# Side-chain swaps in a minibinder against a Streptomyces PLAT domain-containing protein

The target, a Streptomyces PLAT domain-containing protein (possibly one domain of it): MAEITKVNVQLITATESEANVGGWVYVSIAGREFSLDADHNDFEPGDNFTYTFGEGSNVLYADRNDPRFPALDTDDLDRYPVYLRYEPPGSEPNESWCLERVIVTVNPGGEFTARYDNLRLAGSAANQKIWLGQRYGKAVNLRRV

The starting minibinder, 63 residues long: GEELEKSLKELKKYAKKFIEAADKLIEVLESGNYSKKEKSKAKHDYTFDLGFILIIIDSIEKQ

The predicted pose of the binder on its target:
Amino acid sequence: MAEITKVNVQLITATESEANVGGWVYVSIAGREFSLDADHNDFEPGDNFTYTFGEGSNVLYADRNDPRFPALDTDDLDRYPVYLRYEPPGSEPNESWCLERVIVTVNPGGEFTARYDNLRLAGSAANQKIWLGQRYGKAVNLRRV
Amino acid sequence: GEELEKSLKELKKYAKKFIEAADKLIEVLESGNYSKKEKSKAKHDYTFDLGFILIIIDSIEKQ
Repeated sequence: MAEITKVNVQLITATESEANVGGWVYVSIAGREFSLDADHNDFEPGDNFTYTFGEGSNVLYADRNDPRFPALDTDDLDRYPVYLRYEPPGSEPNESWCLERVIVTVNPGGEFTARYDNLRLAGSAANQKIWLGQRYGKAVNLRRV
Repeated sequence: GEELEKSLKELKKYAKKFIEAADKLIEVLESGNYSKKEKSKAKHDYTFDLGFILIIIDSIEKQ
């Protein structure tokens, strides 16, 4: 068991995704959702950006988007599903977003490192890009690798 | 004790941030002059701040 002090989420938006989406992407780790919200043009077609939560944070609302407060630990990783979720804006509930890749790394380079991936995106680069939204389903599960 | 006092201070801090987010959301909904992204951001901030208050309340209950 170790404290969770840092989480990296690499997110790649497929080039066929629509520009200027109003929706939001979240990743759930250890039973808590984190908002992928940075001073960055988030979720644009072809975007490849790594969001960091906790130590070395580059996200907005860093104090509310922090695995250290309230504290989480690595035992909680086995108690809750790890997933990514896209929530369309309420004004455009049929808006969709096309996910190309997501990789979650808990405590990168530390004494305990856990890595989560989606096998359809990783193993089948031939090559499932996943549309998310009300018509497609809003979430994808990640598996520890 | 001091643990409860610290948690109540945090709750008060984030309740103020929630009120600010709610005020912005109301402004955005009443005006009609905000972009899709601005409307979505205001709703996101409101929802996220509300969710964080619930996390703090849960933490207090576990004390």

The site spans strand, helix and loop. The target's strands supply W24, Y26, R32, F34 and S35, its helices supply D63, R64 and D76, and its loops add Y61, F69, P70, A71 and P89, among others. All structures and binding effects described here are computed, and none has been measured.

Each candidate is made from the parent, meaning the best design so far, and compared with it. Swaps are always in the binder, and target residues are labelled as such.

## The middle of helix 2

The first candidate carries F52P. The model cannot place the starting binder reliably, so F52 has no known partners. Computed binding goes down, and the placement stays uncertain. Proline lacks the backbone NH that a helix uses for hydrogen bonding, so it may disturb helix 2.

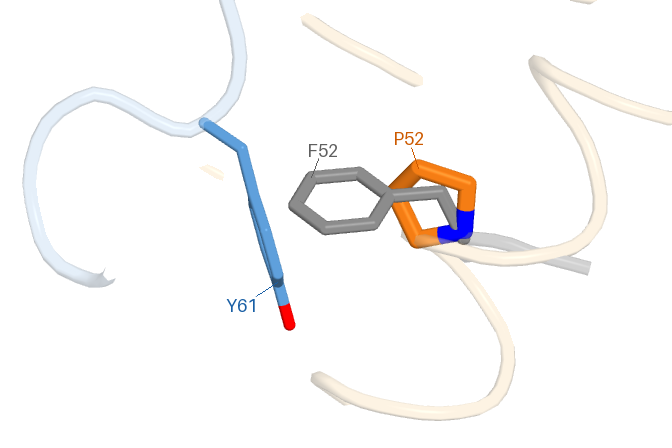
F52P near target Y61, with the old binder overlaid on the new pose, the old side chain in gray, the new one in orange and target residues in blue. These views use one predicted model apiece and draw its polar contacts as dashes; the text follows the consensus of the predictions, so the two can differ.

One turn earlier, F48H exchanges another phenylalanine of unknown contacts for a smaller, more polar ring. The swap is expected to hurt. With neither version docked convincingly, there are no contacts to explain why.

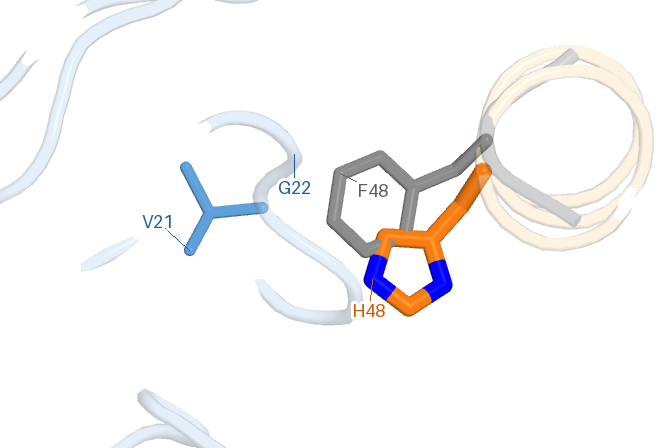
F48H beside target V21 and G22, with the old binder superimposed on the new pose.

H44W and I55R come together, enlarging a ring and adding a charge at positions whose partners are also undefined. This candidate is less likely to bind, by the model. It still has no settled position, and the two effects cannot be separated.

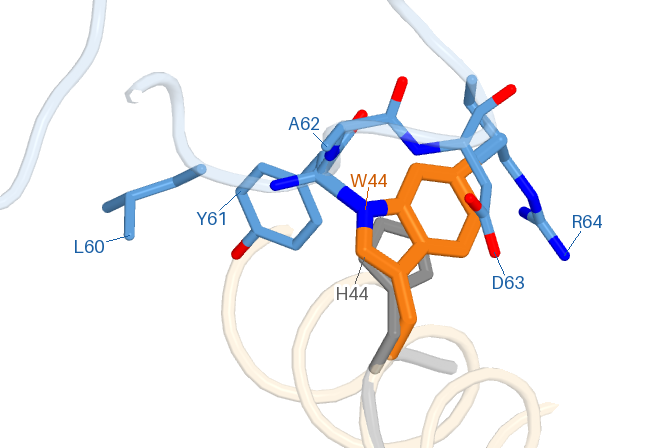
H44W with target L60 through R64, the old binder laid over the new pose.

## Positions on both helices

Next, K17V in helix 1 is paired with S40D in helix 2, again with no trustworthy contacts for the old residues. The pair is predicted to boost binding and gives a new parent. A defined interface appears: V17 rests against target R64, while D40 lies against target W24, P89 and S91 and hydrogen bonds to that serine, including its backbone. Removing a lysine beside an arginine may relieve repulsion, though neither swap is tested alone.

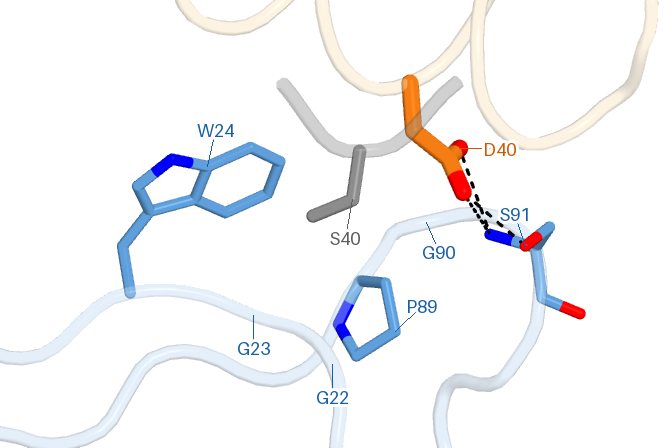
S40D among target W24, P89, G90 and S91.

I53V and I55A trim two isoleucines in helix 2. I53 has no consistent target partner, whereas I55 touches target R32 and P70. Computed binding goes up, and both swaps are kept. V53 remains out of steady contact, and A55 retains only target P70. Elsewhere, H44 now meets target Y26 and I56 meets target P70. Less bulk may let the helix settle better, but the credit belongs to the pair.

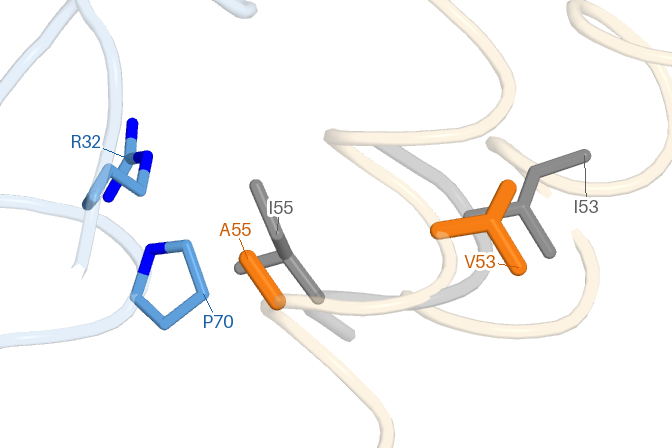
I55A and I53V, shown with target R32 and P70.

## Helix 2 from target P70 to target W24

F52V replaces a ring that, in this parent, lies against target R32, R64, F69 and P70. The candidate is far less likely to bind, by the model. V52 reaches only target R64, while Y14 loses target D63 and S59 loses target P70. Valine is probably too short to bridge this patch, where phenylalanine can offer a flat face to both rings and arginines.

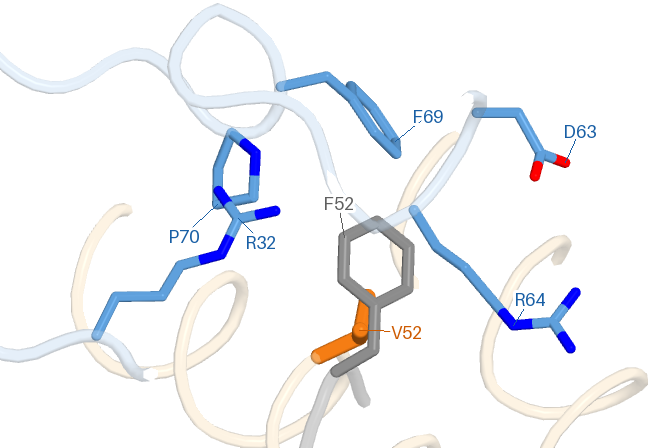
F52V surrounded by target R32, D63, R64, F69 and P70.

D40S restores the original serine, removing an aspartate that touches target W24, P89 and S91 and hydrogen bonds to target G90 and S91. The reversal is expected to help, and it carries forward. S40 hydrogen bonds to target W24, including through backbone. K41 also gains contact with that tryptophan, K43 forms a salt bridge with target E87, and F48 reaches target F34. A small, neutral side chain may seat the helix better against the strands. A swap that arrives in a favorable pair can evidently still be worth undoing.

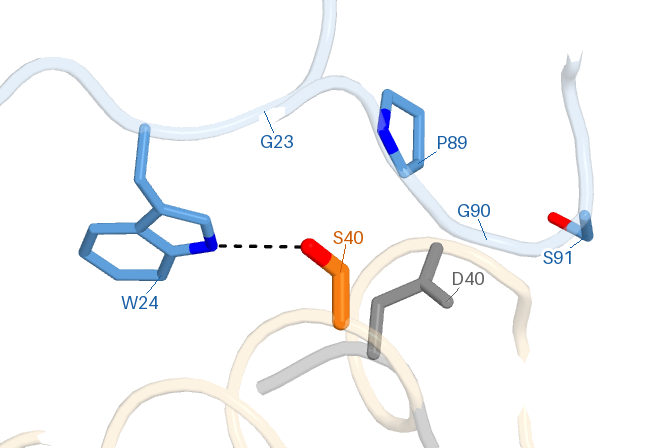
D40S next to target W24, P89, G90 and S91.

The following candidate combines H44M with D49E. H44 sits among target W24, Y26 and Y61 and hydrogen bonds to target S35, and D49 makes a salt bridge with target R64. Computed binding drops sharply, and the binder can no longer be placed with confidence. Methionine gives up the polar ring, and glutamate moves the charge one carbon farther out. Either could be responsible.

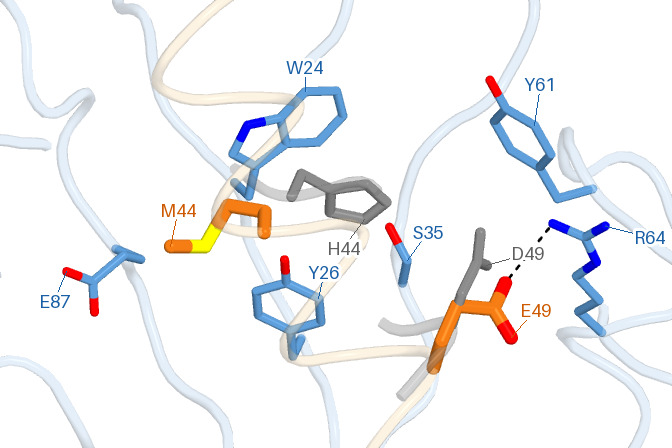
H44M and D49E with target W24, Y26, S35, Y61 and R64.

K41W and F48D alter the same stretch. K41 leans on target W24 and hydrogen bonds to target Y61, while F48 nestles among target F34, S35, Y61, R64 and N65. Together they are predicted to diminish binding greatly, and no dependable pose remains. Putting a carboxylate in place of a well-surrounded ring is a plausible cause, although the bulky tryptophan could contribute too.

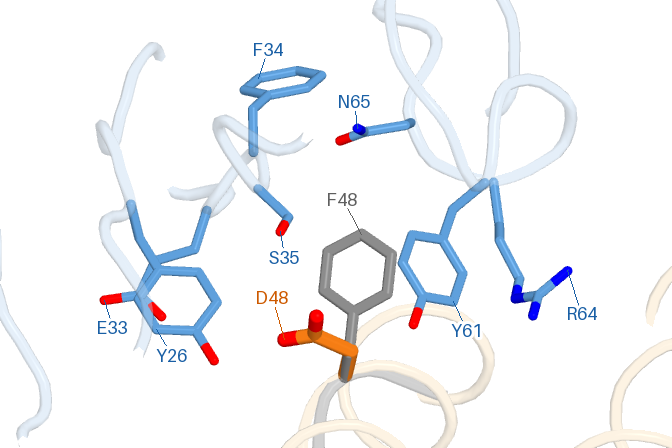
F48D among target F34, S35, Y61, R64 and N65, with the variant overlaid on the parent's pose.

S40I puts a branched hydrocarbon where serine hydrogen bonds to target W24. Computed binding goes down. I40 touches target P89 but loses those hydrogen bonds, and the salt bridge from K43 to target E87 disappears. Since serine also outperforms aspartate, the position seems to suit something small, polar and uncharged.

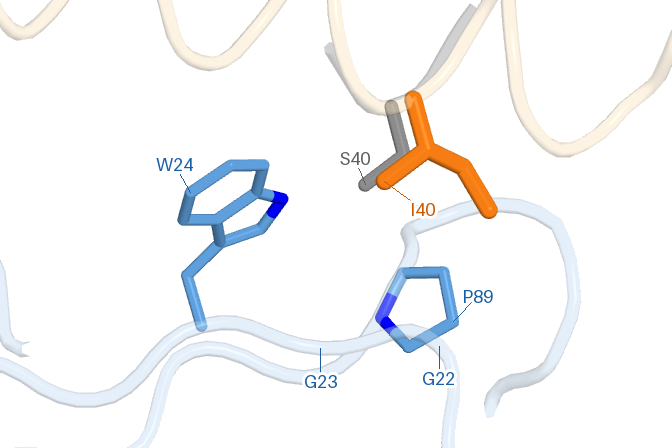
S40I beside target G22, G23, W24 and P89.

## The C-terminal stretch and center of helix 2

Toward the end of the helix, S59Y enlarges a serine that touches target P70. This candidate is more likely to bind, by the model, and becomes the parent. Y59 covers target P70 and A71, and K62 gains a hydrogen bond to target Y80. Aromatic rings often sit well on proline, so the tyrosine probably extends the nonpolar contact along this loop.

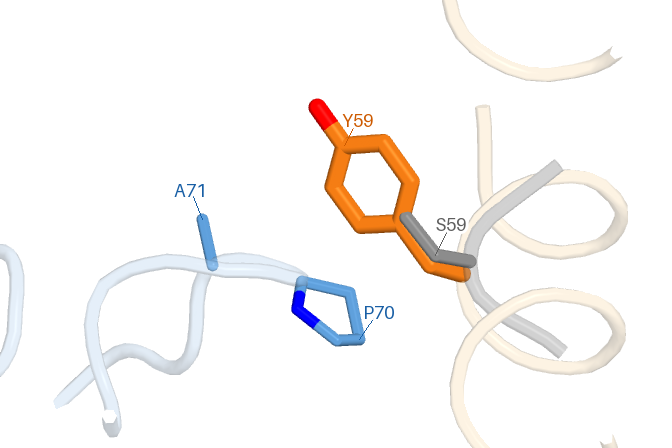
S59Y alongside target P70 and A71.

H44R and F52H change two rings at once. H44 contacts target W24, Y26 and Y61, now hydrogen bonding to target Y26, and F52 spans target R32, R64, F69 and P70. The combination is expected to hurt badly. R44 keeps target W24, hydrogen bonds to target S35 and forms a salt bridge with target D37, but leaves both tyrosines. H52 retains only target R64 and F69. In addition, K36 loses its salt bridge to target E95, and S40 loses target W24 and P89. The new polar contacts apparently cannot repay these losses, though this pair alone cannot apportion the blame.

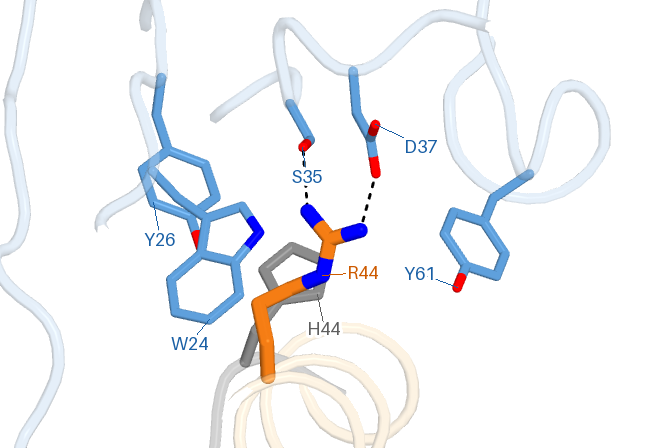
H44R amid target W24, Y26, S35, D37 and Y61.

F52L keeps a hydrophobic residue where the ring meets target R32, R64, F69 and P70. It is predicted to diminish binding. L52 touches only target R64, Y14 loses its contact and hydrogen bond with target D63, and H44 slips off target Y61. The penalty is milder than valine's, albeit on a different parent. Both results suggest that the ring's shape and reach matter beyond hydrophobicity.

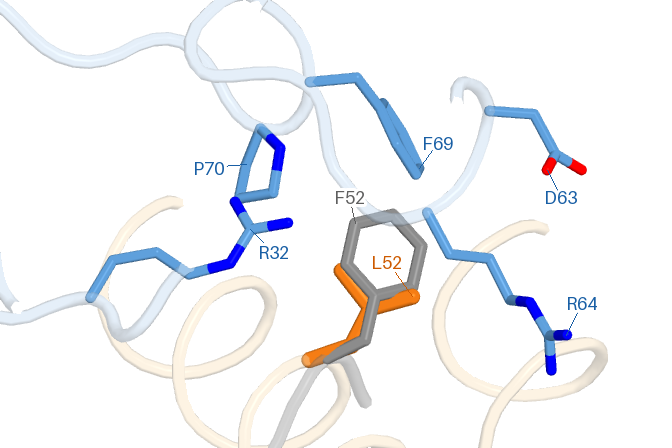
F52L with target R32, D63, R64, F69 and P70.

## Around target R64 and the neighboring rings

V17D and Y59H replace the valine against target R64 and the tyrosine over target P70 and A71. Computed binding falls. D17 does form a salt bridge with target R64, but H59 keeps only target P70, Y14 loses its packing against target D63, and D45 loses its packing against target Y61. The charge pair may not cover the cost of shedding water, or the smaller ring may be the problem.

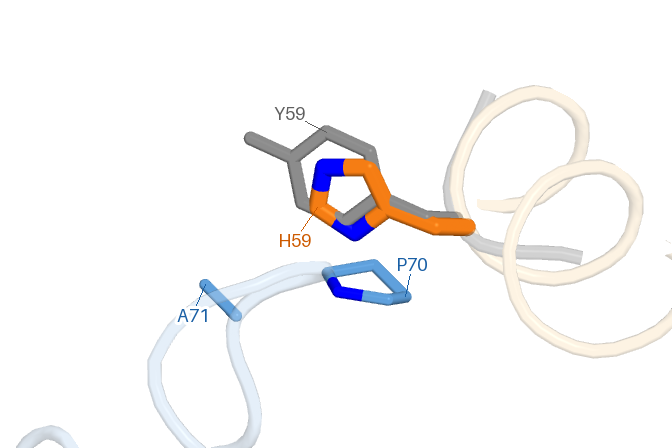
Y59H next to target P70 and A71.

H44R returns with F48K, placing positive charges where H44 meets target W24, Y26 and Y61 and where F48 meets target F34, S35, Y61, R64 and N65. By the model, this candidate is much less likely to bind. Its position on the target becomes uncertain. Lysine near target R64 could be repulsive, but its effect is entangled with that of the new arginine.

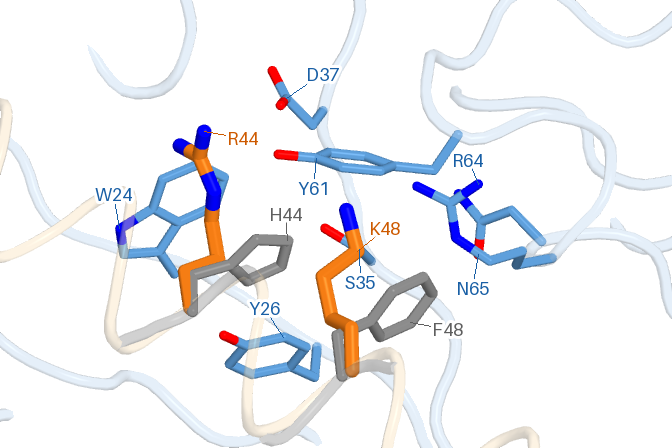
F48K and H44R with target W24, Y26, S35, Y61 and R64, the variant superimposed on the parent's pose.

H44R then appears alone, removing the histidine from target W24, Y26 and Y61. Computed binding goes down steeply. R44 hydrogen bonds to target Y26 and S35 but packs only against target W24. S40 trades target W24 and P89 for a hydrogen bond to the backbone of target S91, and K36 loses target E95. The long arginine probably fits poorly among the rings and shifts this end of the helix. It suffices for a large predicted loss, so the separate costs of F52H and F48K remain unknown.

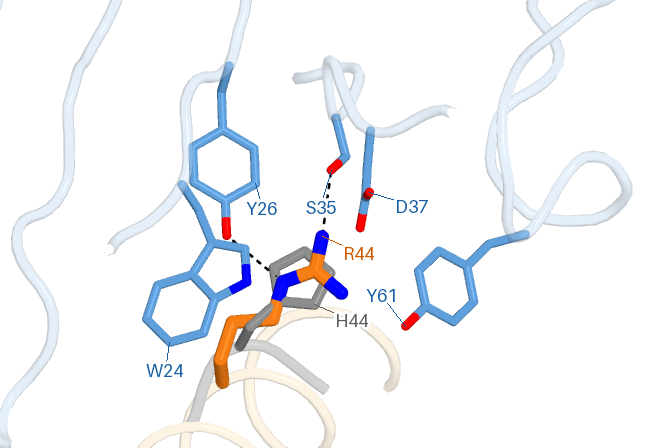
H44R on its own, with target W24, Y26, S35, D37 and Y61.

## The edge at target D76

K62R swaps a lysine that forms a salt bridge with target D76 and a hydrogen bond with target Y80. Predicted binding is essentially unchanged, so the parent stays. R62 keeps the salt bridge without the hydrogen bond, suggesting that either positive side chain serves here.

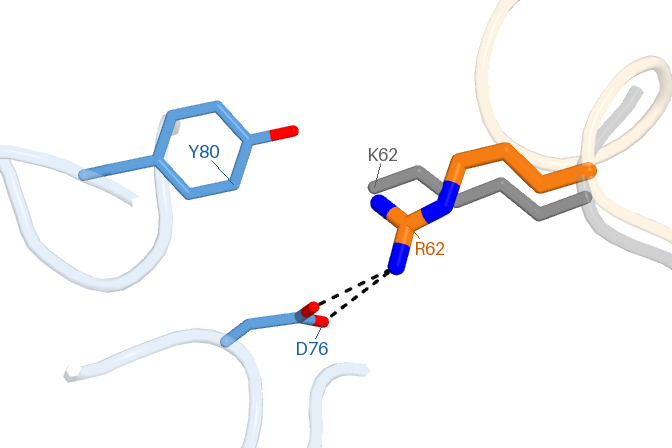
K62R near target D76 and Y80.

## What this target wants from a binder

The best design overall: GEELEKSLKELKKYAKVFIEAADKLIEVLESGNYSKKEKSKAKHDYTFDLGFVLAIIDYIEKQ

It carries K17V, I53V, I55A and S59Y, with position 40 back at serine. The model places it confidently and finds it far more likely to bind than the start.

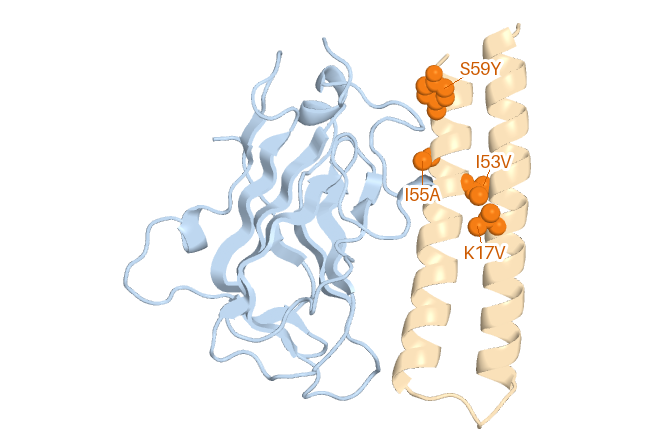
The whole final complex, with the target in pale blue, the binder in pale orange and side chains that differ from the start as orange spheres.

The predictions favor a row of rings along helix 2: histidine at 44 among target W24, Y26 and Y61, phenylalanine at 52 against target R32, R64, F69 and P70, and tyrosine at 59 over target P70 and A71. F48 also looks central, although it is never swapped alone in a confidently placed parent.

Around that row, they favor a small, neutral hydrogen-bonding residue at 40 and accept lysine or arginine at 62. The modelled interface also pairs D49 with target R64 and K36 with target E95, while K41 and D45 hydrogen bond to target Y61. Helix 1 contributes Y14 and V17 against target R64. Valine at 17 and the smaller residues at 53 and 55 are supported only by paired swaps.

The predictions disfavor proline or aliphatic replacements at 52, arginine at 44, and isoleucine or aspartate at 40. Charge at 48 is suspect as well, and a new salt bridge is not expected to help if the ring contacts are given up along the way.